Designing an antibody against a DUF7079 domain-containing protein

The target is a DUF7079 domain-containing protein from Paraburkholderia: MLKPDEVERRLPVWVALSELFLDTEFDEIACRYVAERLRCSGFGLQELEDILRDEVAPAFLPNLLVAGEWSGWSPEAVRDIVLGHLDKQSARARLPVILRREWRQRTMEPVARDWEKVKATLISSASS

The starting antibody, each chain numbered sequentially, is: VH: QVQLVQSGAEVKKPGSSVKVSCEASGVTLNEDAISWVRQAPGQGLEWMGGIFAYYFMINYAQKFQGRVTITADGLTSTVYMELSRLRSEDTAVYFCARIKQPEKRKKGMDIIWGQGTMVTVSA VL: DIQMTQSPSSLSASVGDRVTITCRASQSGGIKVNWYQQKPGKAPSLLIFSNSYLQSGVPSRFSGSGSGTDFTLTISSLQPEDFATYYCQQMFNFRWTFGQGTKVEIK

A model of the two together, with the target as the first chain:
Amino acid sequence: MLKPDEVERRLPVWVALSELFLDTEFDEIACRYVAERLRCSGFGLQELEDILRDEVAPAFLPNLLVAGEWSGWSPEAVRDIVLGHLDKQSARARLPVILRREWRQRTMEPVARDWEKVKATLISSASS
Amino acid sequence: QVQLVQSGAEVKKPGSSVKVSCEASGVTLNEDAISWVRQAPGQGLEWMGGIFAYYFMINYAQKFQGRVTITADGLTSTVYMELSRLRSEDTAVYFCARIKQPEKRKKGMDIIWGQGTMVTVSA
Amino acid sequence: DIQMTQSPSSLSASVGDRVTITCRASQSGGIKVNWYQQKPGKAPSLLIFSNSYLQSGVPSRFSGSGSGTDFTLTISSLQPEDFATYYCQQMFNFRWTFGQGTKVEIK
């Protein structure tokens, strides 16, 4: 269970990553916006990927059943969505290793291509 | 043409259990979410729980936690809802509903309902 | 679970009237609301999804609005086929809750 100050530290990252789950084009402008928010977060690239894979993607999958989400979520909504997932995460930790690997792959599928674009942008920004 | 076909009407005694089936023809269960909703005569809609098998996800409404069990058989594309310790107030029509997993750039909500299963609980 | 309080529980209206139905969620944050129409003996039929988006094939006299905890379905000019029961529904975290329903009757 995350402490309140760790929630506050992660919240901007959660908000930025939630943009990957909108039913809109993820064009270069959107990508640079997300990458900049992540660059300023203080988390390393692997930490950001772990947060996406384990905290954000699985939390937003239940909300993918609301097709046509175009306006995004408020920071308060994002907090509630992610914390709700984290409260239930222990049930999935009981899955056999093979099923946990499959679950992690499946949760990333909707955003994998766009995430690779964001990662590339983060790497490019770091070198400049 | 996707259809959800539910099992037939049942009459049950208080204290027993009922298991209602929902068979999806023309789709695979592991790509869609299935919810169970009931409606007592003259009353509103009440969500009981749902399963999103592709993501290993089963949720139950708090009111039914401990009495309802939802399971899926991927080989027969069938989802089951079992309600235990039946009471007269459990008399209702029980619906399953399928929500197709949205594609990221597709708009609209794709939901279909089963025909409903009447469950009557009487002494 | 998130509770959805719908009002009014019933109303009487004439063809051509503007009808407004409201729904309030017990918490804010992340709430997206769908609106359904149900006629006797039938399964619910989706009208509005994600607060304000009109489902394909639904007449434009139906509209939805709202955010936070307060949501509204509006029928701009009631037609004879619109006499039915209406439900709001939220889907947050793949946990559904329906409002109690609003029966719209002919005056």

All structures and binding effects here are computed, not measured in a laboratory.

The first variant changes P to D at heavy position 102 and G to I at light position 29. Its predicted effect is to reduce binding. Heavy P102 lies against target L64 and L65, while light G29 has no regular partner. The variant cannot be placed reliably, but a charge beside two leucines is a plausible liability.

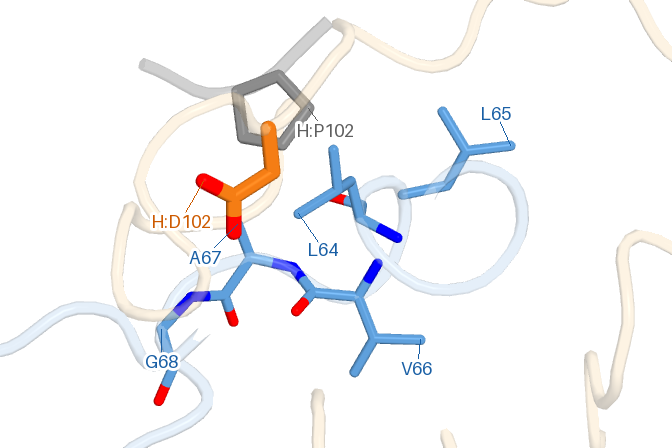
Heavy P to D at position 102 near target L64 and L65, with the old side chain gray, the new one orange and the target blue. In every panel, a dashed line is a polar contact in that particular model; the description keeps to bonds found in a majority of the models.

Mutating heavy A to S at 33 and Y to H at 55, with light S to G at 50 and F to W at 94, compromises predicted affinity. Heavy A33 and light F94 originally touch target L65, and heavy Y55 meets target L61, R106 and T107. More polar heavy residues may suit this surface poorly, though the new arrangement is uncertain.

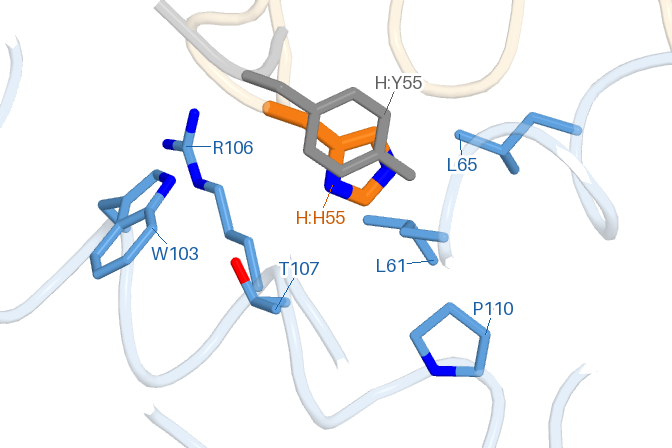
Heavy Y to H at position 55 near target L61, R106 and T107.

With heavy Y to R at 55 and M to W at 57, plus light F to Y at 92 and F to S at 94, binding should weaken. The original residues cover a largely hydrophobic surface that includes target L61, P62, L65 and I81. No dependable structure emerges, but heavy R55 might be repelled by target R106.

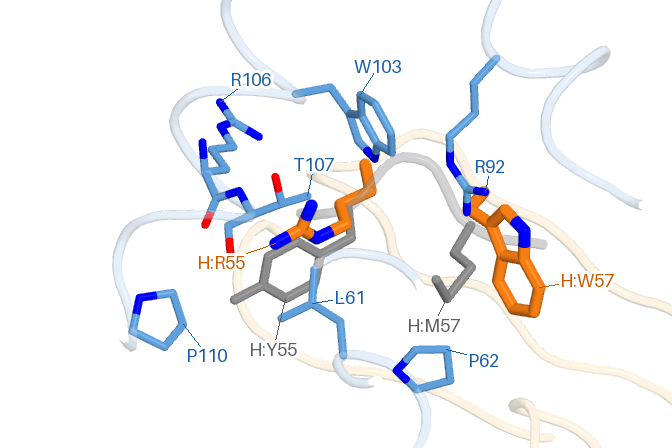
Heavy Y to R at 55 and M to W at 57 near target L61, P62 and R106.

The computed effect of heavy Q to K at 101 and light Y to F at 53 is an improvement. Heavy Q101 had no lasting contact, whereas the lysine forms a salt bridge with target D23 and lies along target L65 and V66, suiting both its charged tip and its hydrocarbon stem. Light F53 still touches target W70. The antibody shifts, taking heavy P102 off the leucines and bringing heavy R105 to target L20 and L64. Both mutations are kept in the best design so far.

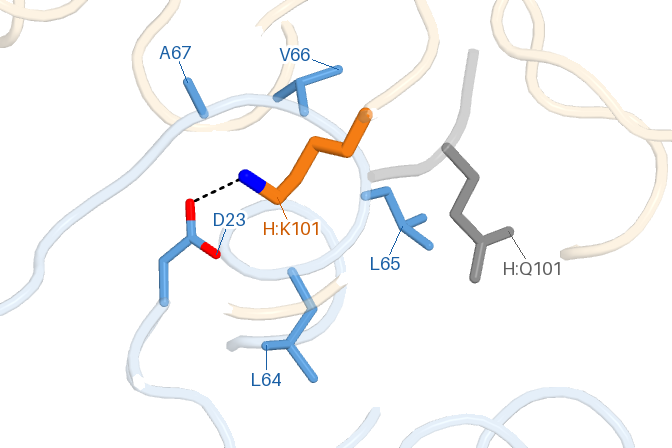
Heavy Q to K at position 101 near target D23, L65 and V66.

A variant with heavy F to L at 52 and Y to I at 55 is predicted to underperform the best design so far. Heavy L52 keeps target L65 and adds P62, but heavy I55 gives up the tyrosine's contacts with target L65, R106 and P110. The shorter side chain probably cannot span this patch.

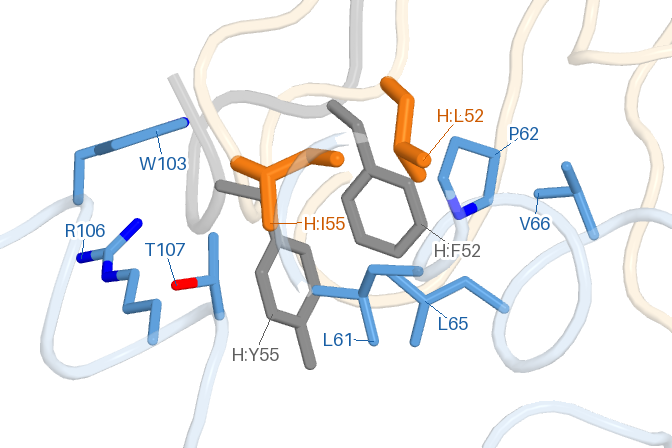
Heavy Y to I at 55 and F to L at 52 near target L61, P62, L65 and R106.

Changing heavy F to W at 56 and M to I at 57 is expected to reduce binding. The tryptophan keeps target W103 but trades L99 and R106 for L95 and a backbone hydrogen bond to R92. The isoleucine retains target P62 and adds L61. Farther away, heavy R105 loses hydrogen bonds to target L20, L22 and D23, which may account for the decline.

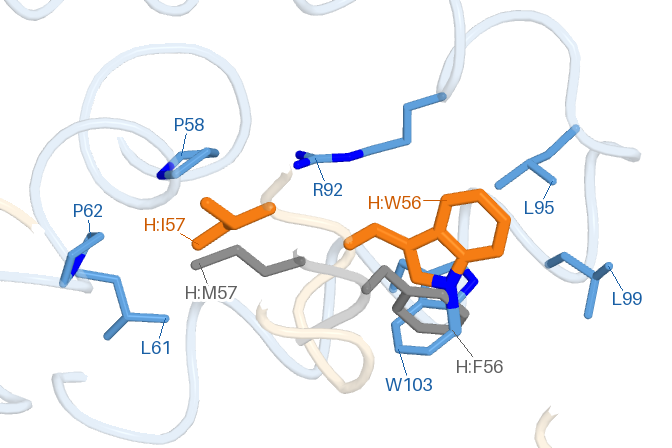
Heavy F to W at 56 and M to I at 57 near target P62, L95 and W103.

Three heavy mutations, Y to T at 55, F to A at 56 and R to K at 105, severely compromise predicted affinity. The variant has no trustworthy placement, but it removes two aromatic contacts and an arginine that bonds to the backbone of target L20, L22 and T24 and pairs with D114. Lysine keeps the charge but offers fewer hydrogen-bond donors.

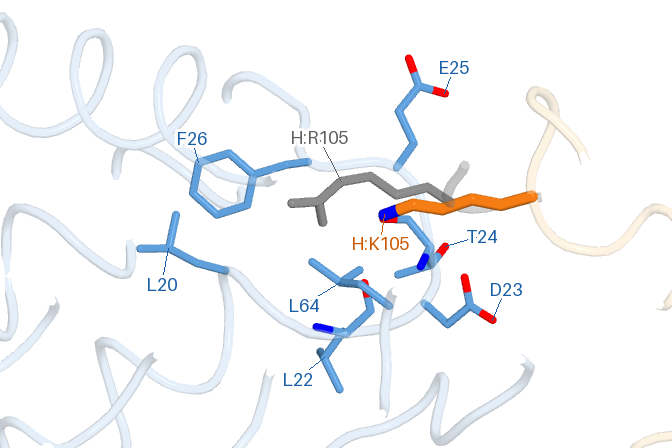
Heavy R to K at position 105 near target L20, L22 and T24.

With heavy M to I at 57, K to R at 104 and K to R at 107, plus light M to Y at 91, binding should strengthen. Heavy I57 stays against target P62 and heavy R107 against target W70. Heavy R104 exchanges a hydrogen bond to the backbone of target P110 for side-chain contact with P110 and L65, while light Y91 moves from target V66 to A67. Heavy K106 also gains a salt bridge with target E25. No mutation can be credited alone, and all four are carried forward.

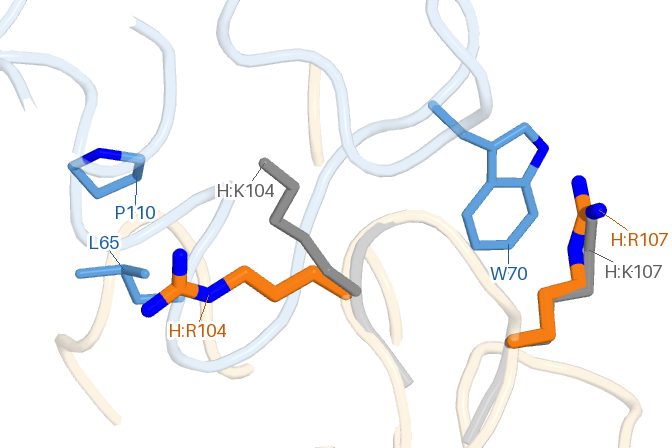
Heavy K to R at positions 104 and 107 near target L65, W70 and P110.

The modelled effect of heavy Y to F at 55, F to G at 56 and R to G at 105 is a reduction in binding. Heavy F55 preserves the tyrosine's contacts, so the glycines are likelier causes. Heavy G56 loses target W103, and heavy G105 loses the arginine's side-chain hydrogen bonds and its salt bridge to target D114. Heavy R104 takes over bonds to target L20 and T24, but abandons L65 and P110.

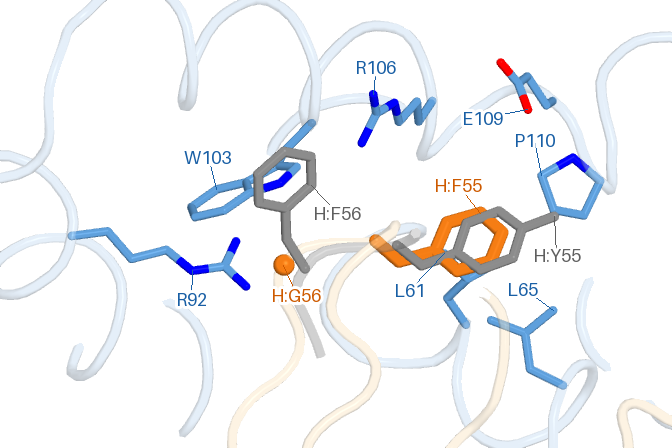
Heavy Y to F at 55 and F to G at 56 near target L61, W103 and R106.

Combining heavy Y to F at 54 with light I to Q at 31, F to K at 53 and F to D at 92 is predicted to fall far below the best design so far. Heavy Y54 hydrogen-bonds to target E109, which a phenylalanine side chain cannot do. Charges also replace the light-chain rings against target W70 and I81. Either could matter, but the variant's position is unresolved.

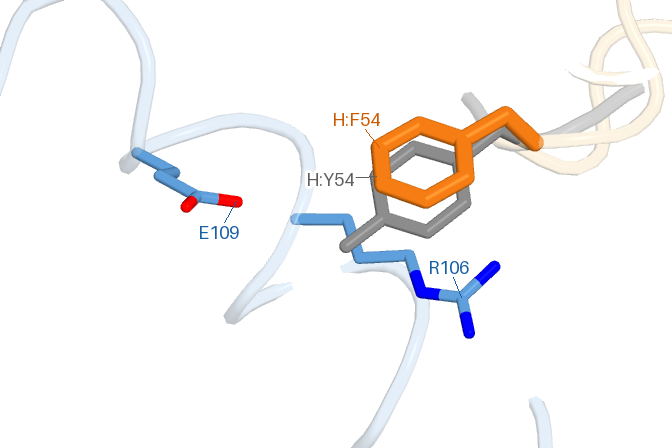
Heavy Y to F at position 54 near target R106 and E109.

Changing heavy F to E at 56 and I to Y at 57 is expected to reduce binding sharply. The glutamate still touches target W103 and adds a salt bridge to R106, and the tyrosine stays against target P62. Some light-chain contacts disappear, including that of F94 with target V66, but these changes do not readily explain so large a loss.

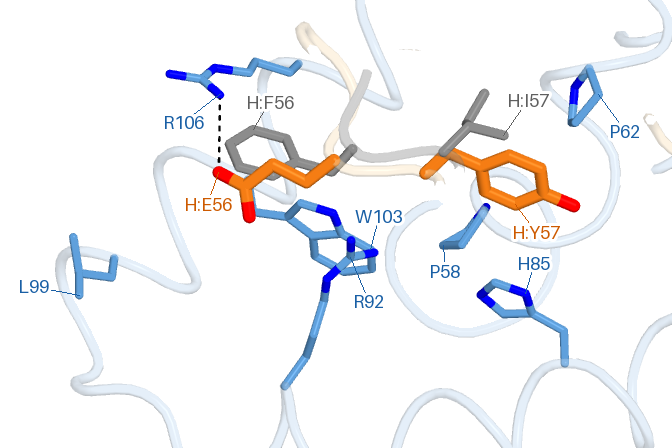
Heavy F to E at 56 and I to Y at 57 near target P62, W103 and R106.

The light mutations G to N at 30 and F to L at 92 compromise predicted affinity. The asparagine gains contact with target E69, G72 and W73. However, the leucine loses target I81 and only grazes W73, while light N93 leaves target A59 and P62. These losses appear to outweigh the gains.

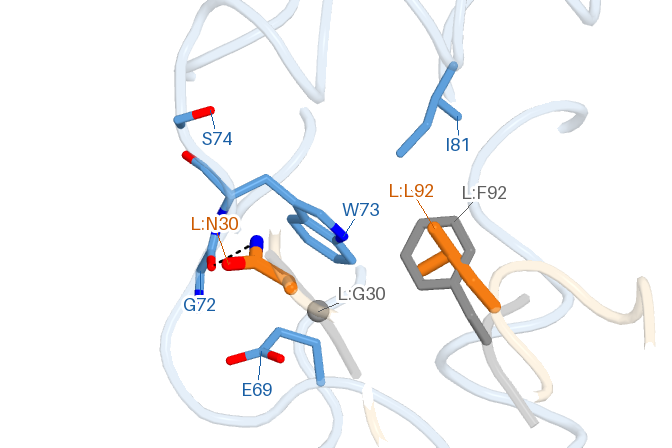
Light G to N at 30 and F to L at 92 near target E69, W73 and I81.

With heavy F to Y at 52, Y to F at 54 and Y to A at 55, plus light F to M at 94, binding should weaken greatly. The structure is again uncertain. The mutations remove the hydroxyl available to target E109 and the ring spanning target L61 to P110, and alter residues against target V66, so several causes are possible.

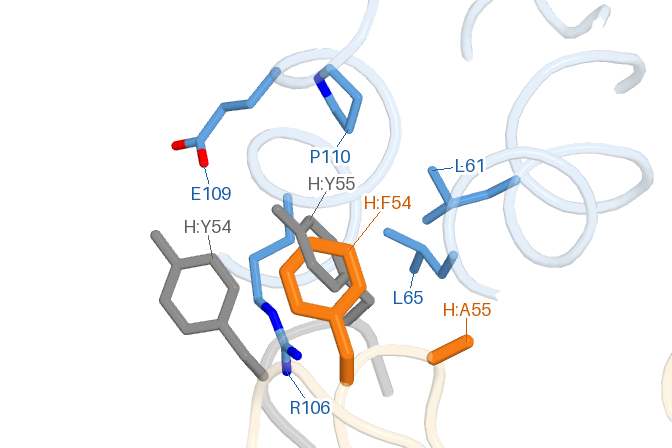
Heavy Y to A at 55 and Y to F at 54 near target L61, R106 and E109.

The computed effect of heavy A to I at 33 and F to I at 52, with light K to A at 32, is a large improvement. Both isoleucines leave target V66 and sit against L65, with heavy I52 also reaching P62. Enlarging one residue while shrinking the other may give a better joint fit. Light A32 gives up target W70 and the salt bridge to E69, but heavy R107 now pairs with target D23, and heavy K101 bonds to the backbone of target V66. All three mutations are kept, their separate contributions unknown.

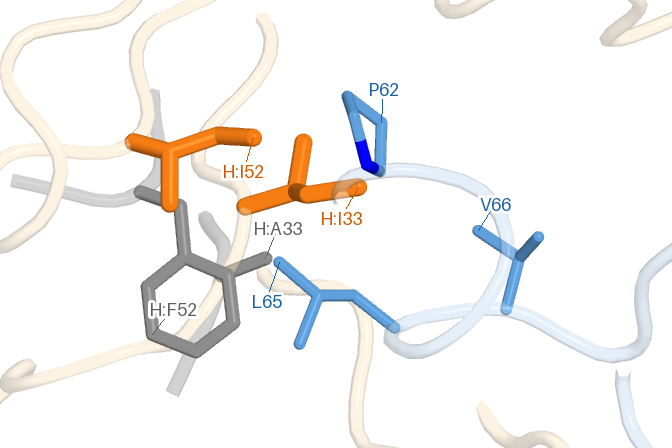
Heavy F to I at 52 and A to I at 33 near target P62, L65 and V66.

A variant with heavy Y to L at 55, I to Y at 58 and R to Q at 107, plus light F to R at 92, is predicted to trail the best design so far by a wide margin. Heavy L55 loses target L65, T107 and P110. Heavy Q107 keeps none of the arginine's contacts with target D23, A67, G68 and W70, and light R92 leaves target I81. Heavy position 58 remains unengaged, so nothing there offsets the losses.

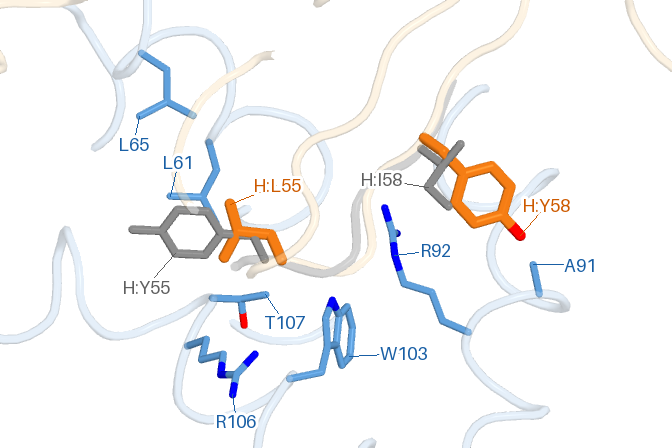
Heavy Y to L at 55 and I to Y at 58 near target L61, L65 and R106.

The best design overall, predicted to bind far better than the start, is: VH: QVQLVQSGAEVKKPGSSVKVSCEASGVTLNEDIISWVRQAPGQGLEWMGGIIAYYFIINYAQKFQGRVTITADGLTSTVYMELSRLRSEDTAVYFCARIKKPERRKRGMDIIWGQGTMVTVSA VL: DIQMTQSPSSLSASVGDRVTITCRASQSGGIAVNWYQQKPGKAPSLLIFSNSFLQSGVPSRFSGSGSGTDFTLTISSLQPEDFATYYCQQYFNFRWTFGQGTKVEIK

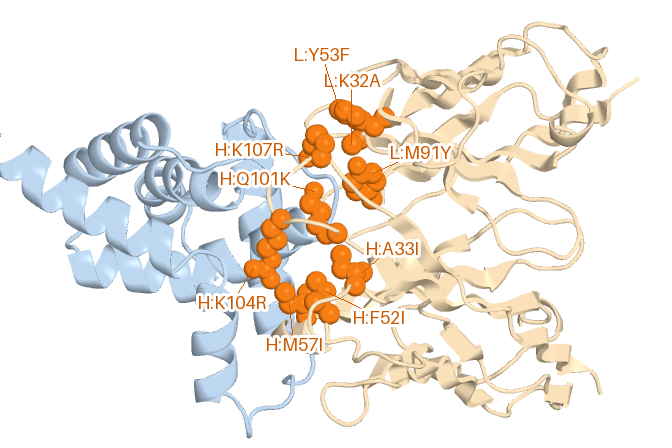
The final complex, with the target pale blue, the antibody pale orange and the mutated side chains as orange spheres.

The predictions favor hydrophobic cover for target P62 and L65, supplied by isoleucines at heavy 33, 52 and 57. Beside them, they favor heavy Y54 for its bond to target E109, heavy Y55 across target L61, R106 and P110, and heavy F56 against target W103. Long, basic side chains suit the region around target D23: heavy K101 and R107 pair with it, while heavy R105 engages the neighboring backbone and target D114. On the light chain, aromatics at 91, 92 and 94 cover target V66, A67, I81 and P62.

Since mutations were always combined, these preferences are inferences. They argue against shrinking heavy 55, replacing heavy R105 or light F92, and putting charges on hydrophobic contacts. A salt bridge alone is no guarantee: the variant that adds one at heavy 56 is predicted to bind much worse, and the variant that removes one at light 32 much better.